The target is a RelE/ParE family toxin from a type II toxin-antitoxin system. The site in question is a mostly helical surface with some strand and loop residues, and the binder is a nanobody (VHH). Every structure and binding outcome here is computed, and none has been measured.

Target sequence: MRIFKNAWFERFARKQKIRDEMLREAVRRAERGLIDADLGGGVIKQRVARPGQGRAGGYRTLILYCQRHRAFFVYGFAKNQQANISDEEEAAFKKAARHVLKLTDEQLYALILKGQFSEVEHDGETVS

Starting nanobody: EVQLVESGGGLVQAGGSLRLSCVASGIDLDESGNAWYRQPPGNERDWVATILGDDTDYADSVKGRFTVSRDNAKNTLYLQMNSLEPEDTATYYCWDIFQRIWGQGTLVTVSS

Backbone model:
Amino acid sequence: MRIFKNAWFERFARKQKIRDEMLREAVRRAERGLIDADLGGGVIKQRVARPGQGRAGGYRTLILYCQRHRAFFVYGFAKNQQANISDEEEAAFKKAARHVLKLTDEQLYALILKGQFSEVEHDGETVS
Amino acid sequence: EVQLVESGGGLVQAGGSLRLSCVASGIDLDESGNAWYRQPPGNERDWVATILGDDTDYADSVKGRFTVSRDNAKNTLYLQMNSLEPEDTATYYCWDIFQRIWGQGTLVTVSS
């Protein structure tokens, strides 16, 4: 499983001090079938917990998700800032997921070089 | 620093054509996802078309009349609108999925 952030989420995570291990944990839960909301079309909502506070005190994120392949964090907010995304935003994320989840390794590498995505590194374990 | 600027709107007679442009700065459109939306007067914003890489999709109401395309050399998204009808009257918005930004919109008025 490979995990990525888009440029917006990279800045959001840095400002909110969301560390990569919190993102890895959220994806591990999704891989076990523990998904907070499945919007369909490869789009899931997932909480990202902070250390010592659990999932209830954390952030809501939108992930473009393909099980056992790739996860892309593309949006996030604190629960007190926004309750839900709009229907228009949800439809647009579903269109994005169709394309993004089909990216070849070469296309994804080009986007990473342009700074549009960054990869979340594993914590030193080899994971497939 | 990321901006989308729409242009090409105006007054056109029914049956006519217009081409809308959305020029992007701060991102490369060919490796992003973009959509056109429209907001008719007094109504909600409606999805029109999406382009992501080589994949395009259209609302049923515009299929066969509208074409979304991208010119990578100009970093510009286009919406070609043919066989325009009065119900196509709306403010048209460009949207970038990854940056989650809207343009300011361009008004299209289709007269009978």

Numbering runs sequentially along each chain, with no antibody scheme. Substitutions are always in the binder, and each design is built on and compared with the baseline, the best design so far. Initially that is the starting nanobody, which has no reliably predicted position on the target.

## Design 1: Ile97Leu

The Ile97Leu variant, modelled with the target, seems no different as a binder. This CDR3 substitution moves the branch point of a hydrophobic side chain. Neither version docks convincingly, so the tie says little about what the position prefers, and the baseline stays.

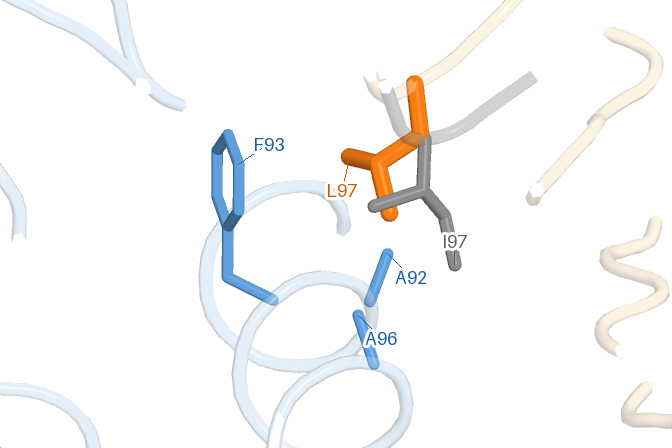
Ile97Leu near target Ala92, Phe93 and Ala96, with the old side chain in gray, the new one in orange and target residues in blue. In every panel, a dashed line is a polar contact in that particular model; some don't hold up in repeat predictions, and the text doesn't count them.

## Design 2: Ser32Arg + Ile97Thr

With Ser32Arg + Ile97Thr, predicted affinity worsens. CDR1 gains a long, positive side chain and CDR3 becomes more polar. The binder's placement remains uncertain, so no dependable contacts explain the loss, and both substitutions are dropped.

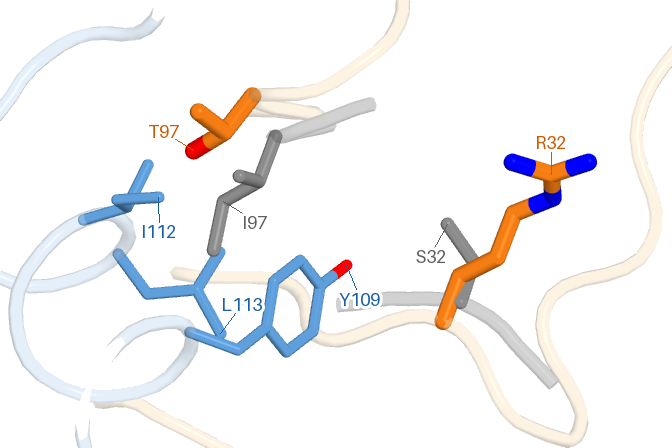
Ser32Arg + Ile97Thr with target Tyr109, Ile112 and Leu113, the old binder laid onto the new pose.

## Design 3: Asp30Glu + Asp57Phe

Asp30Glu + Asp57Phe is predicted to make the nanobody bind worse. One substitution lengthens an acid in CDR1, and the other replaces a CDR2 acid with an aromatic ring. There is still no trustworthy complex to interpret, and neither is kept.

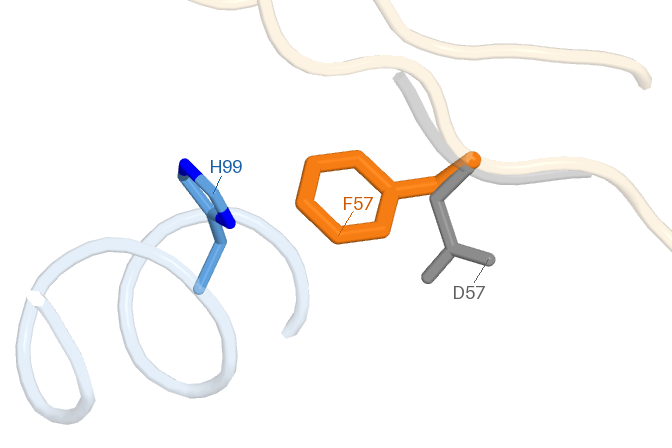
Asp57Phe beside target His99, with the old binder superposed on the new pose.

## Design 4: Asp30Gln + Leu52Pro + Trp95Phe

Set against the baseline, Asp30Gln + Leu52Pro + Trp95Phe is about level in computed binding. It removes a CDR1 charge, constrains the CDR2 backbone and shrinks an aromatic at the base of CDR3. The binder again finds no clear position, and the starting sequence remains the baseline.

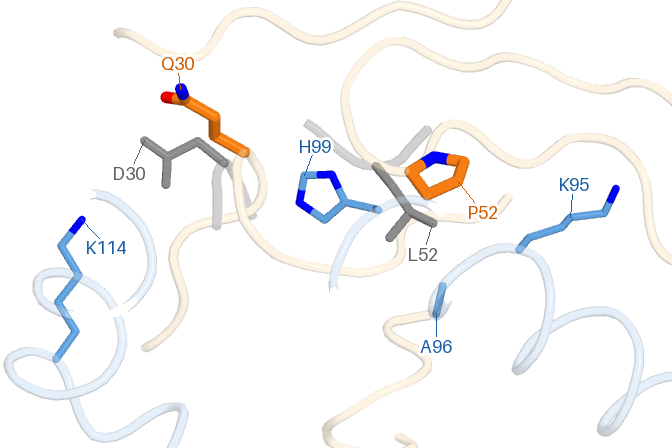
Leu52Pro and Asp30Gln with target Lys95, Ala96, His99 and Lys114.

## Design 5: Asp28Thr + Gly53Asn + Phe98Leu

The Asp28Thr + Gly53Asn + Phe98Leu variant is expected to lose affinity. CDR1 gives up a charge, CDR2 a flexible glycine and CDR3 a ring. With docking unresolved before and after, the cause cannot be traced, and the set is discarded.

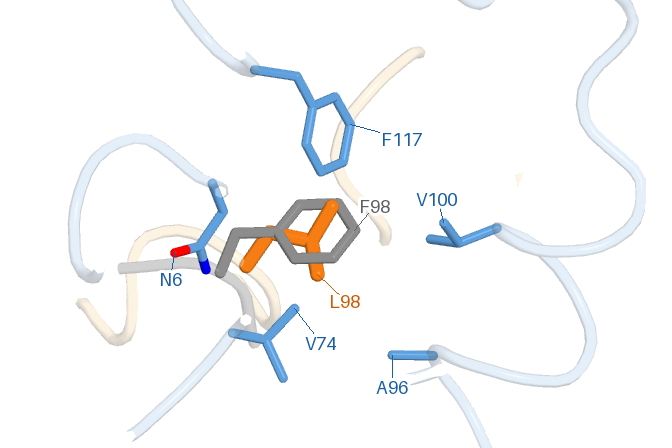
Phe98Leu among target Asn6, Val74, Ala96, Val100 and Phe117.

## Design 6: Leu52Phe

Modelled in complex, the Leu52Phe variant appears to be a stronger binder. The nanobody now takes a well-defined position. Its Phe52, in CDR2, lies against target Lys95, Ala96, His99 and Val100 and makes a backbone hydrogen bond to that histidine.

A flat ring plausibly covers this stretch of helix better than leucine in this background. As the only substitution, it earns the credit, and this design becomes the baseline.

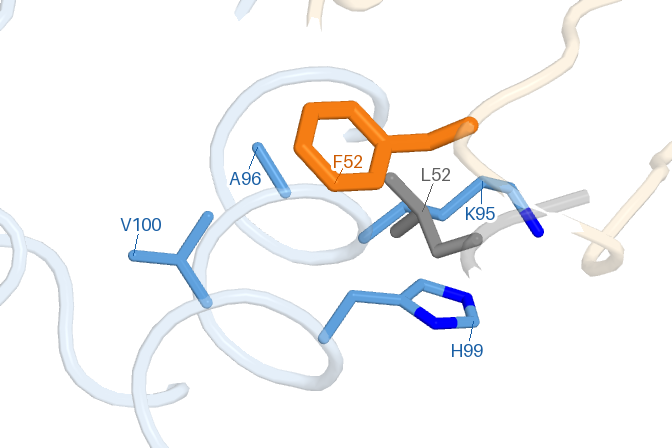
Leu52Phe against target Lys95, Ala96, His99 and Val100.

## Design 7: Gly26Thr + Asp55Glu

For Gly26Thr + Asp55Glu, computed affinity falls. In the baseline, CDR1 Gly26 only grazes target Arg11, while CDR2 Asp55 forms a salt bridge with target Arg98 and rests on target His99. The variant no longer docks reliably. A longer acid might misplace the bridge, or threonine might strain a turn that needs glycine, but the two cannot be separated. Both are dropped.

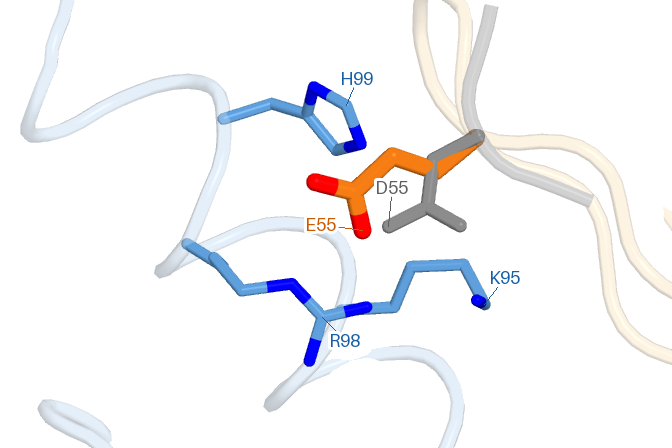
Asp55Glu near target Lys95, Arg98 and His99, with the variant laid onto the earlier pose.

## Design 8: Asp28Thr + Gly53Leu + Gln99Asn

Asp28Thr + Gly53Leu + Gln99Asn makes the nanobody bind far better in the prediction. In CDR2, Gly53 has no consistent partner, whereas Leu53 reaches target His99 and Leu103. In CDR3, Gln99 touches and hydrogen bonds to target Trp8, while the shorter Asn99 bonds to target Arg11. In CDR1, Thr28 loses the aspartate's hydrogen bond to target Gln116 and only brushes it.

The whole binder also shifts. Its Leu29 gains a backbone hydrogen bond to target Gln116, its Glu31 takes over from Asp30 in the salt bridge with target Lys114, and its Trp95 meets target Glu88. Binder Phe52 leaves target Val100, and binder Arg100 loses a hydrogen bond to target Tyr75. Burying the new leucine is an attractive explanation, but no variant isolates it. All three substitutions enter the baseline.

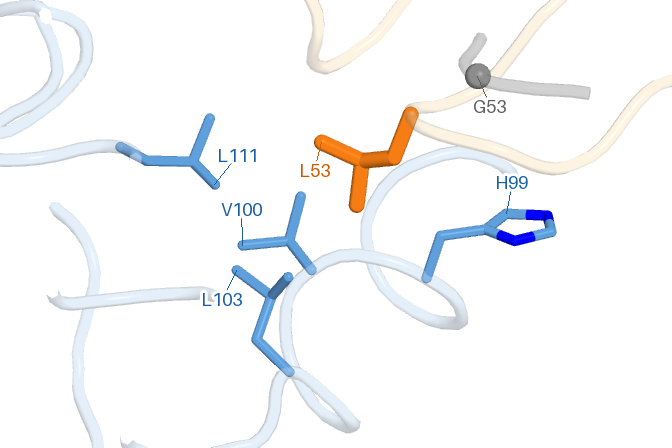
Gly53Leu with target His99, Val100, Leu103 and Leu111.

## Design 9: Gly33Tyr + Asp57Glu + Ile97Leu

Compared with the baseline, Gly33Tyr + Asp57Glu + Ile97Leu is far inferior in predicted binding. Two previously unengaged binder positions find partners: Tyr33 in CDR1 meets target Ala96 and His99, and Glu57 in CDR2 pairs with target Arg98 and touches His99 beside it. Binder Leu97 contacts target Phe93 and Ala96, where isoleucine contacts Ala92 and Phe93.

However, the binder moves, losing the backbone hydrogen bonds from its Leu29 and Glu31 to target Gln116, along with the salt bridge to target Lys114. The new contacts seem not to repay that loss, and the baseline stands.

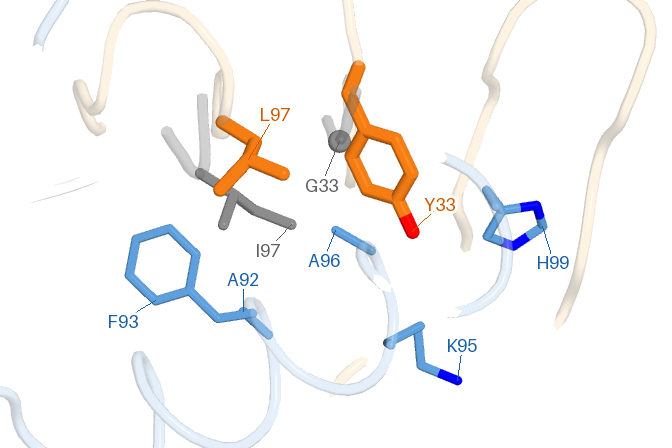
Ile97Leu and Gly33Tyr along target Ala92, Phe93, Lys95, Ala96 and His99.

## Design 10: Phe52Ser + Trp95Leu

The Phe52Ser + Trp95Leu variant is predicted to gain affinity. Both side chains shrink and touch less. Binder Phe52 covers target Lys95, Ala96 and His99, but serine keeps only His99. Binder Trp95 lies against target Glu88, Glu89 and Ala92, but leucine scarcely reaches Ala92.

The gains come elsewhere, as binder Glu31, Ser32 and framework Trp47 settle against target Leu111, Phe117 and Lys95, respectively. Target His99 meanwhile loses its contact with binder Leu53 and a hydrogen bond from binder Asp55. Removing bulk may let the surrounding surface seat better. Since phenylalanine helps in design 6, either its value depends on the pose or Trp95Leu supplies the benefit. Both substitutions are carried forward.

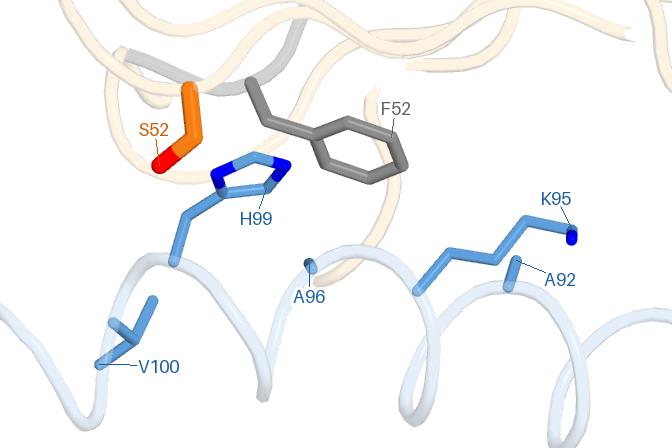
Phe52Ser near target Ala92, Lys95, Ala96, His99 and Val100.

## Design 11: Asp55Glu

With Asp55Glu alone, predicted affinity is maintained. Either acid rests on target His99, and binder Asp57 gains a hydrogen bond to that histidine. This tolerance casts some suspicion on Gly26Thr in design 7, although the background has since changed. The baseline keeps Asp55.

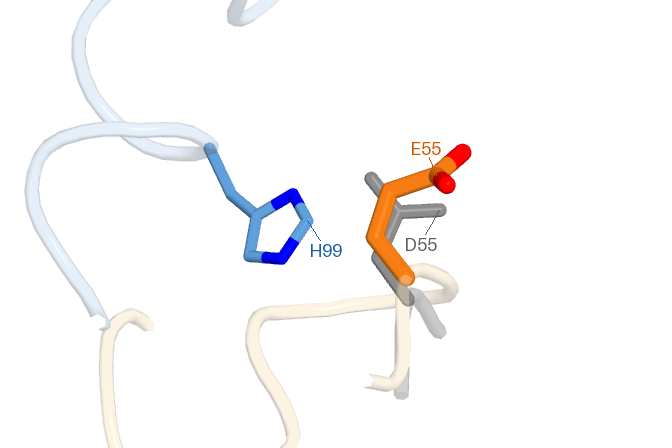
Asp55Glu beside target His99.

## Design 12: Glu31Gly + Asp55Val

Glu31Gly + Asp55Val makes the modelled binding far worse. Binder Glu31 lies against target Leu111 and Gln116, forms a salt bridge with target Lys114, and hydrogen bonds to that glutamine, including through the backbone. Glycine keeps none of this, while binder Val55 still touches target His99.

The binder also loses Leu29's bond to target Gln116, Ser32's contact with target Phe117 and framework Trp102's contact with target Glu88. Removing the glutamate looks like the main cause, though valine is not tested alone. Neither is kept.

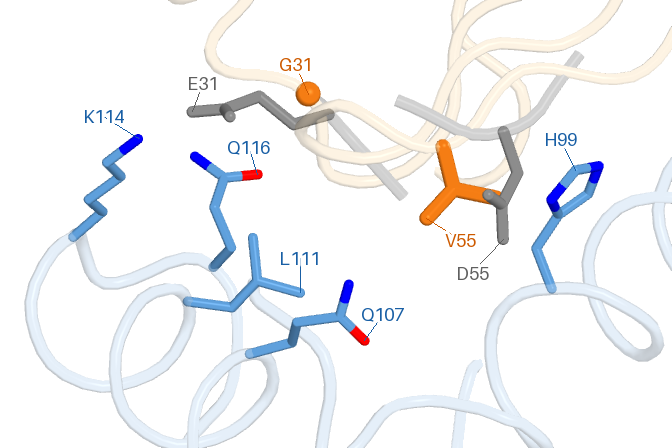
Glu31Gly + Asp55Val with target His99, Gln107, Leu111, Lys114 and Gln116.

## Design 13: Leu29Asp

Against the baseline, Leu29Asp is far inferior in computed binding. Binder Leu29 makes a backbone hydrogen bond to target Gln116, whereas aspartate only skims target Ala7 and Gln116. Binder Ser32, Asn99 and Trp102 also lose their respective interactions with target Phe117, Arg11 and Glu88.

A backbone bond can still depend on the side chain. Leucine probably helps shape CDR1, and another negative charge in this acidic loop may disturb it. Leu29 stays.

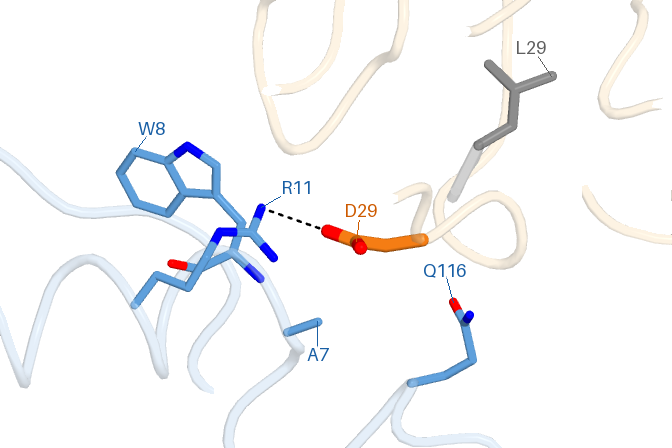
Leu29Asp near target Ala7, Trp8, Arg11 and Gln116, with the old binder laid onto the new pose.

## Design 14: Asp55Tyr + Phe98Leu

The Asp55Tyr + Phe98Leu variant is expected to lose a great deal of affinity. In the baseline, Asp55 touches target His99, and CDR3 Phe98 sits in a hydrophobic patch formed by target Leu64, Val74, Phe93 and Ala96. The variant cannot be placed with confidence.

Leucine may underfill that patch, which would fit design 5, but tyrosine could also crowd the histidine. Neither design tests Phe98Leu alone, and the baseline is unchanged.

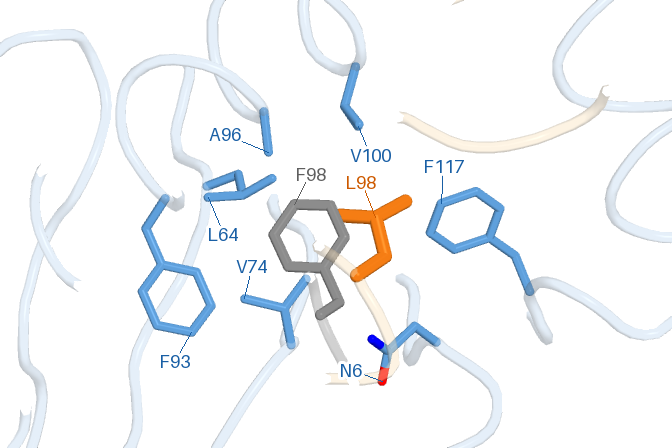
Phe98Leu among target Asn6, Leu64, Val74, Phe93, Ala96, Val100 and Phe117.

## Design 15: Ser52Leu + Ile97Thr + Arg100Leu

Ser52Leu + Ile97Thr + Arg100Leu is predicted to cost much of the baseline's affinity. Binder Leu52 extends beyond target His99 to Val100 and Leu103. In CDR3, Thr97 keeps target Ala92 and Phe93 but loses Ala96. Binder Leu100 retains the arginine's contacts with target Tyr75, Ile85, Glu89 and Phe93, but cannot form its salt bridge with Glu89.

Binder Glu31 also leaves target Leu111, and binder Leu53 leaves target Leu103. The missing charge pair, a polar group on a hydrophobic surface and crowding in CDR2 could each contribute. All three substitutions are dropped.

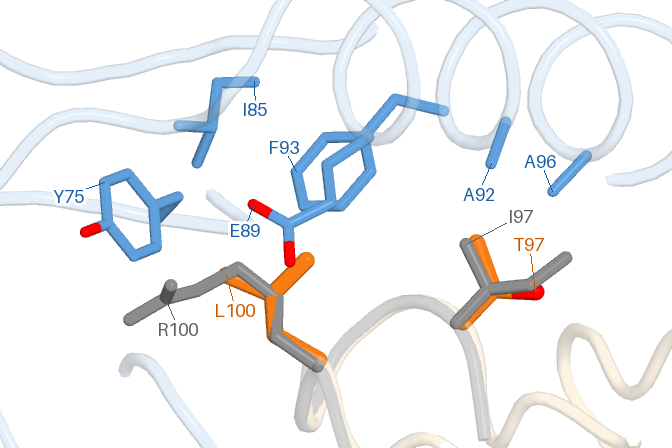
Arg100Leu and Ile97Thr with target Tyr75, Ile85, Glu89, Ala92, Phe93 and Ala96.

## Design 16: Ser52Phe + Ile97Leu

The Ser52Phe + Ile97Leu variant, modelled with the target, appears to be a far weaker binder. The restored ring touches only target His99, as serine does, and binder Leu97 keeps target Ala92 and Phe93 but loses Ala96. Binder Glu31, Leu53 and Arg100 lose their packing against target Leu111, Leu103 and Glu89, respectively.

Either extra bulk or altered branching may unseat the binder. Ile97Leu is neutral in design 1, but there it has no defined interface to disturb. Neither substitution is kept.

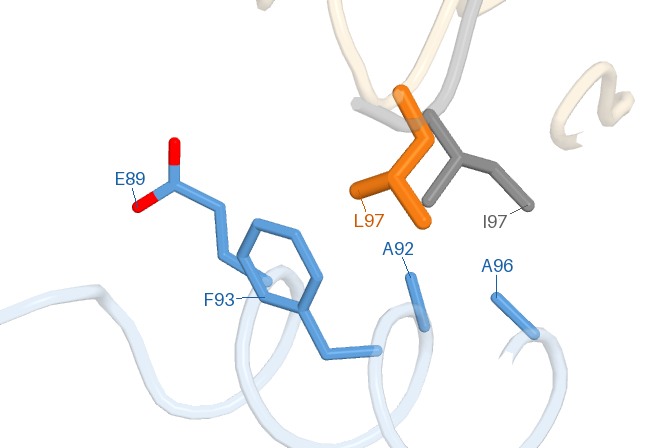
Ile97Leu beside target Glu89, Ala92, Phe93 and Ala96.

## What this target wants

The best overall is design 10, predicted to bind far better than the start and with a confidently modelled interface. Relative to the starting nanobody, it carries Asp28Thr + Leu52Ser + Gly53Leu + Trp95Leu + Gln99Asn.

Final nanobody: EVQLVESGGGLVQAGGSLRLSCVASGITLDESGNAWYRQPPGNERDWVATISLDDTDYADSVKGRFTVSRDNAKNTLYLQMNSLEPEDTATYYCLDIFNRIWGQGTLVTVSS

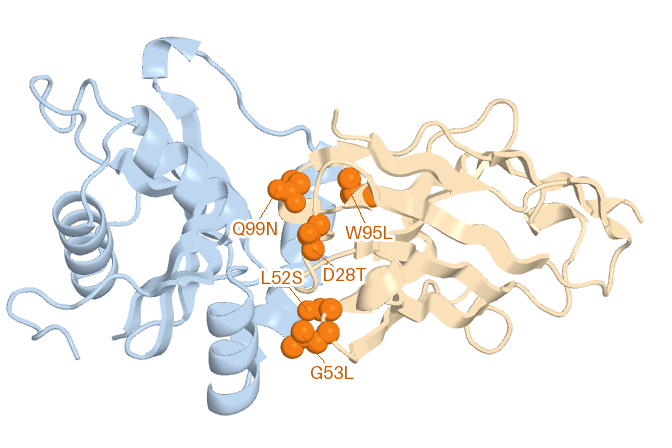
The final complex, with the target in pale blue, the binder in pale orange and side chains that differ from the start as orange spheres.

The predictions favor a hydrophobic center in CDR3: a beta-branched Ile97 on target Ala92, Phe93 and Ala96, and an aromatic Phe98 reaching target Leu64 and Val74. In CDR2, they favor a small Ser52 at target His99 beside a nonpolar Leu53 on target Leu103, Gln107 and Leu111. These preferences come mostly from combined substitutions, so each is tentative alone.

Around that center, they favor complementary polar groups. Binder Glu31 engages target Lys114 and Gln116, supported by binder Leu29, and binder Asn99 bonds to target Arg11. Binder Arg100, Asp57 and framework Arg45 pair with target Glu89, Arg98 and Glu88, respectively, while binder position 55 accepts either acid.

On the binder, the predictions argue against an acid at 29, and against combinations that strip Glu31, replace Ile97, Phe98 or Arg100, or restore bulk at 52 in this final arrangement. Above all, they disfavor gaining a local contact at the price of CDR1's hold around target Gln116.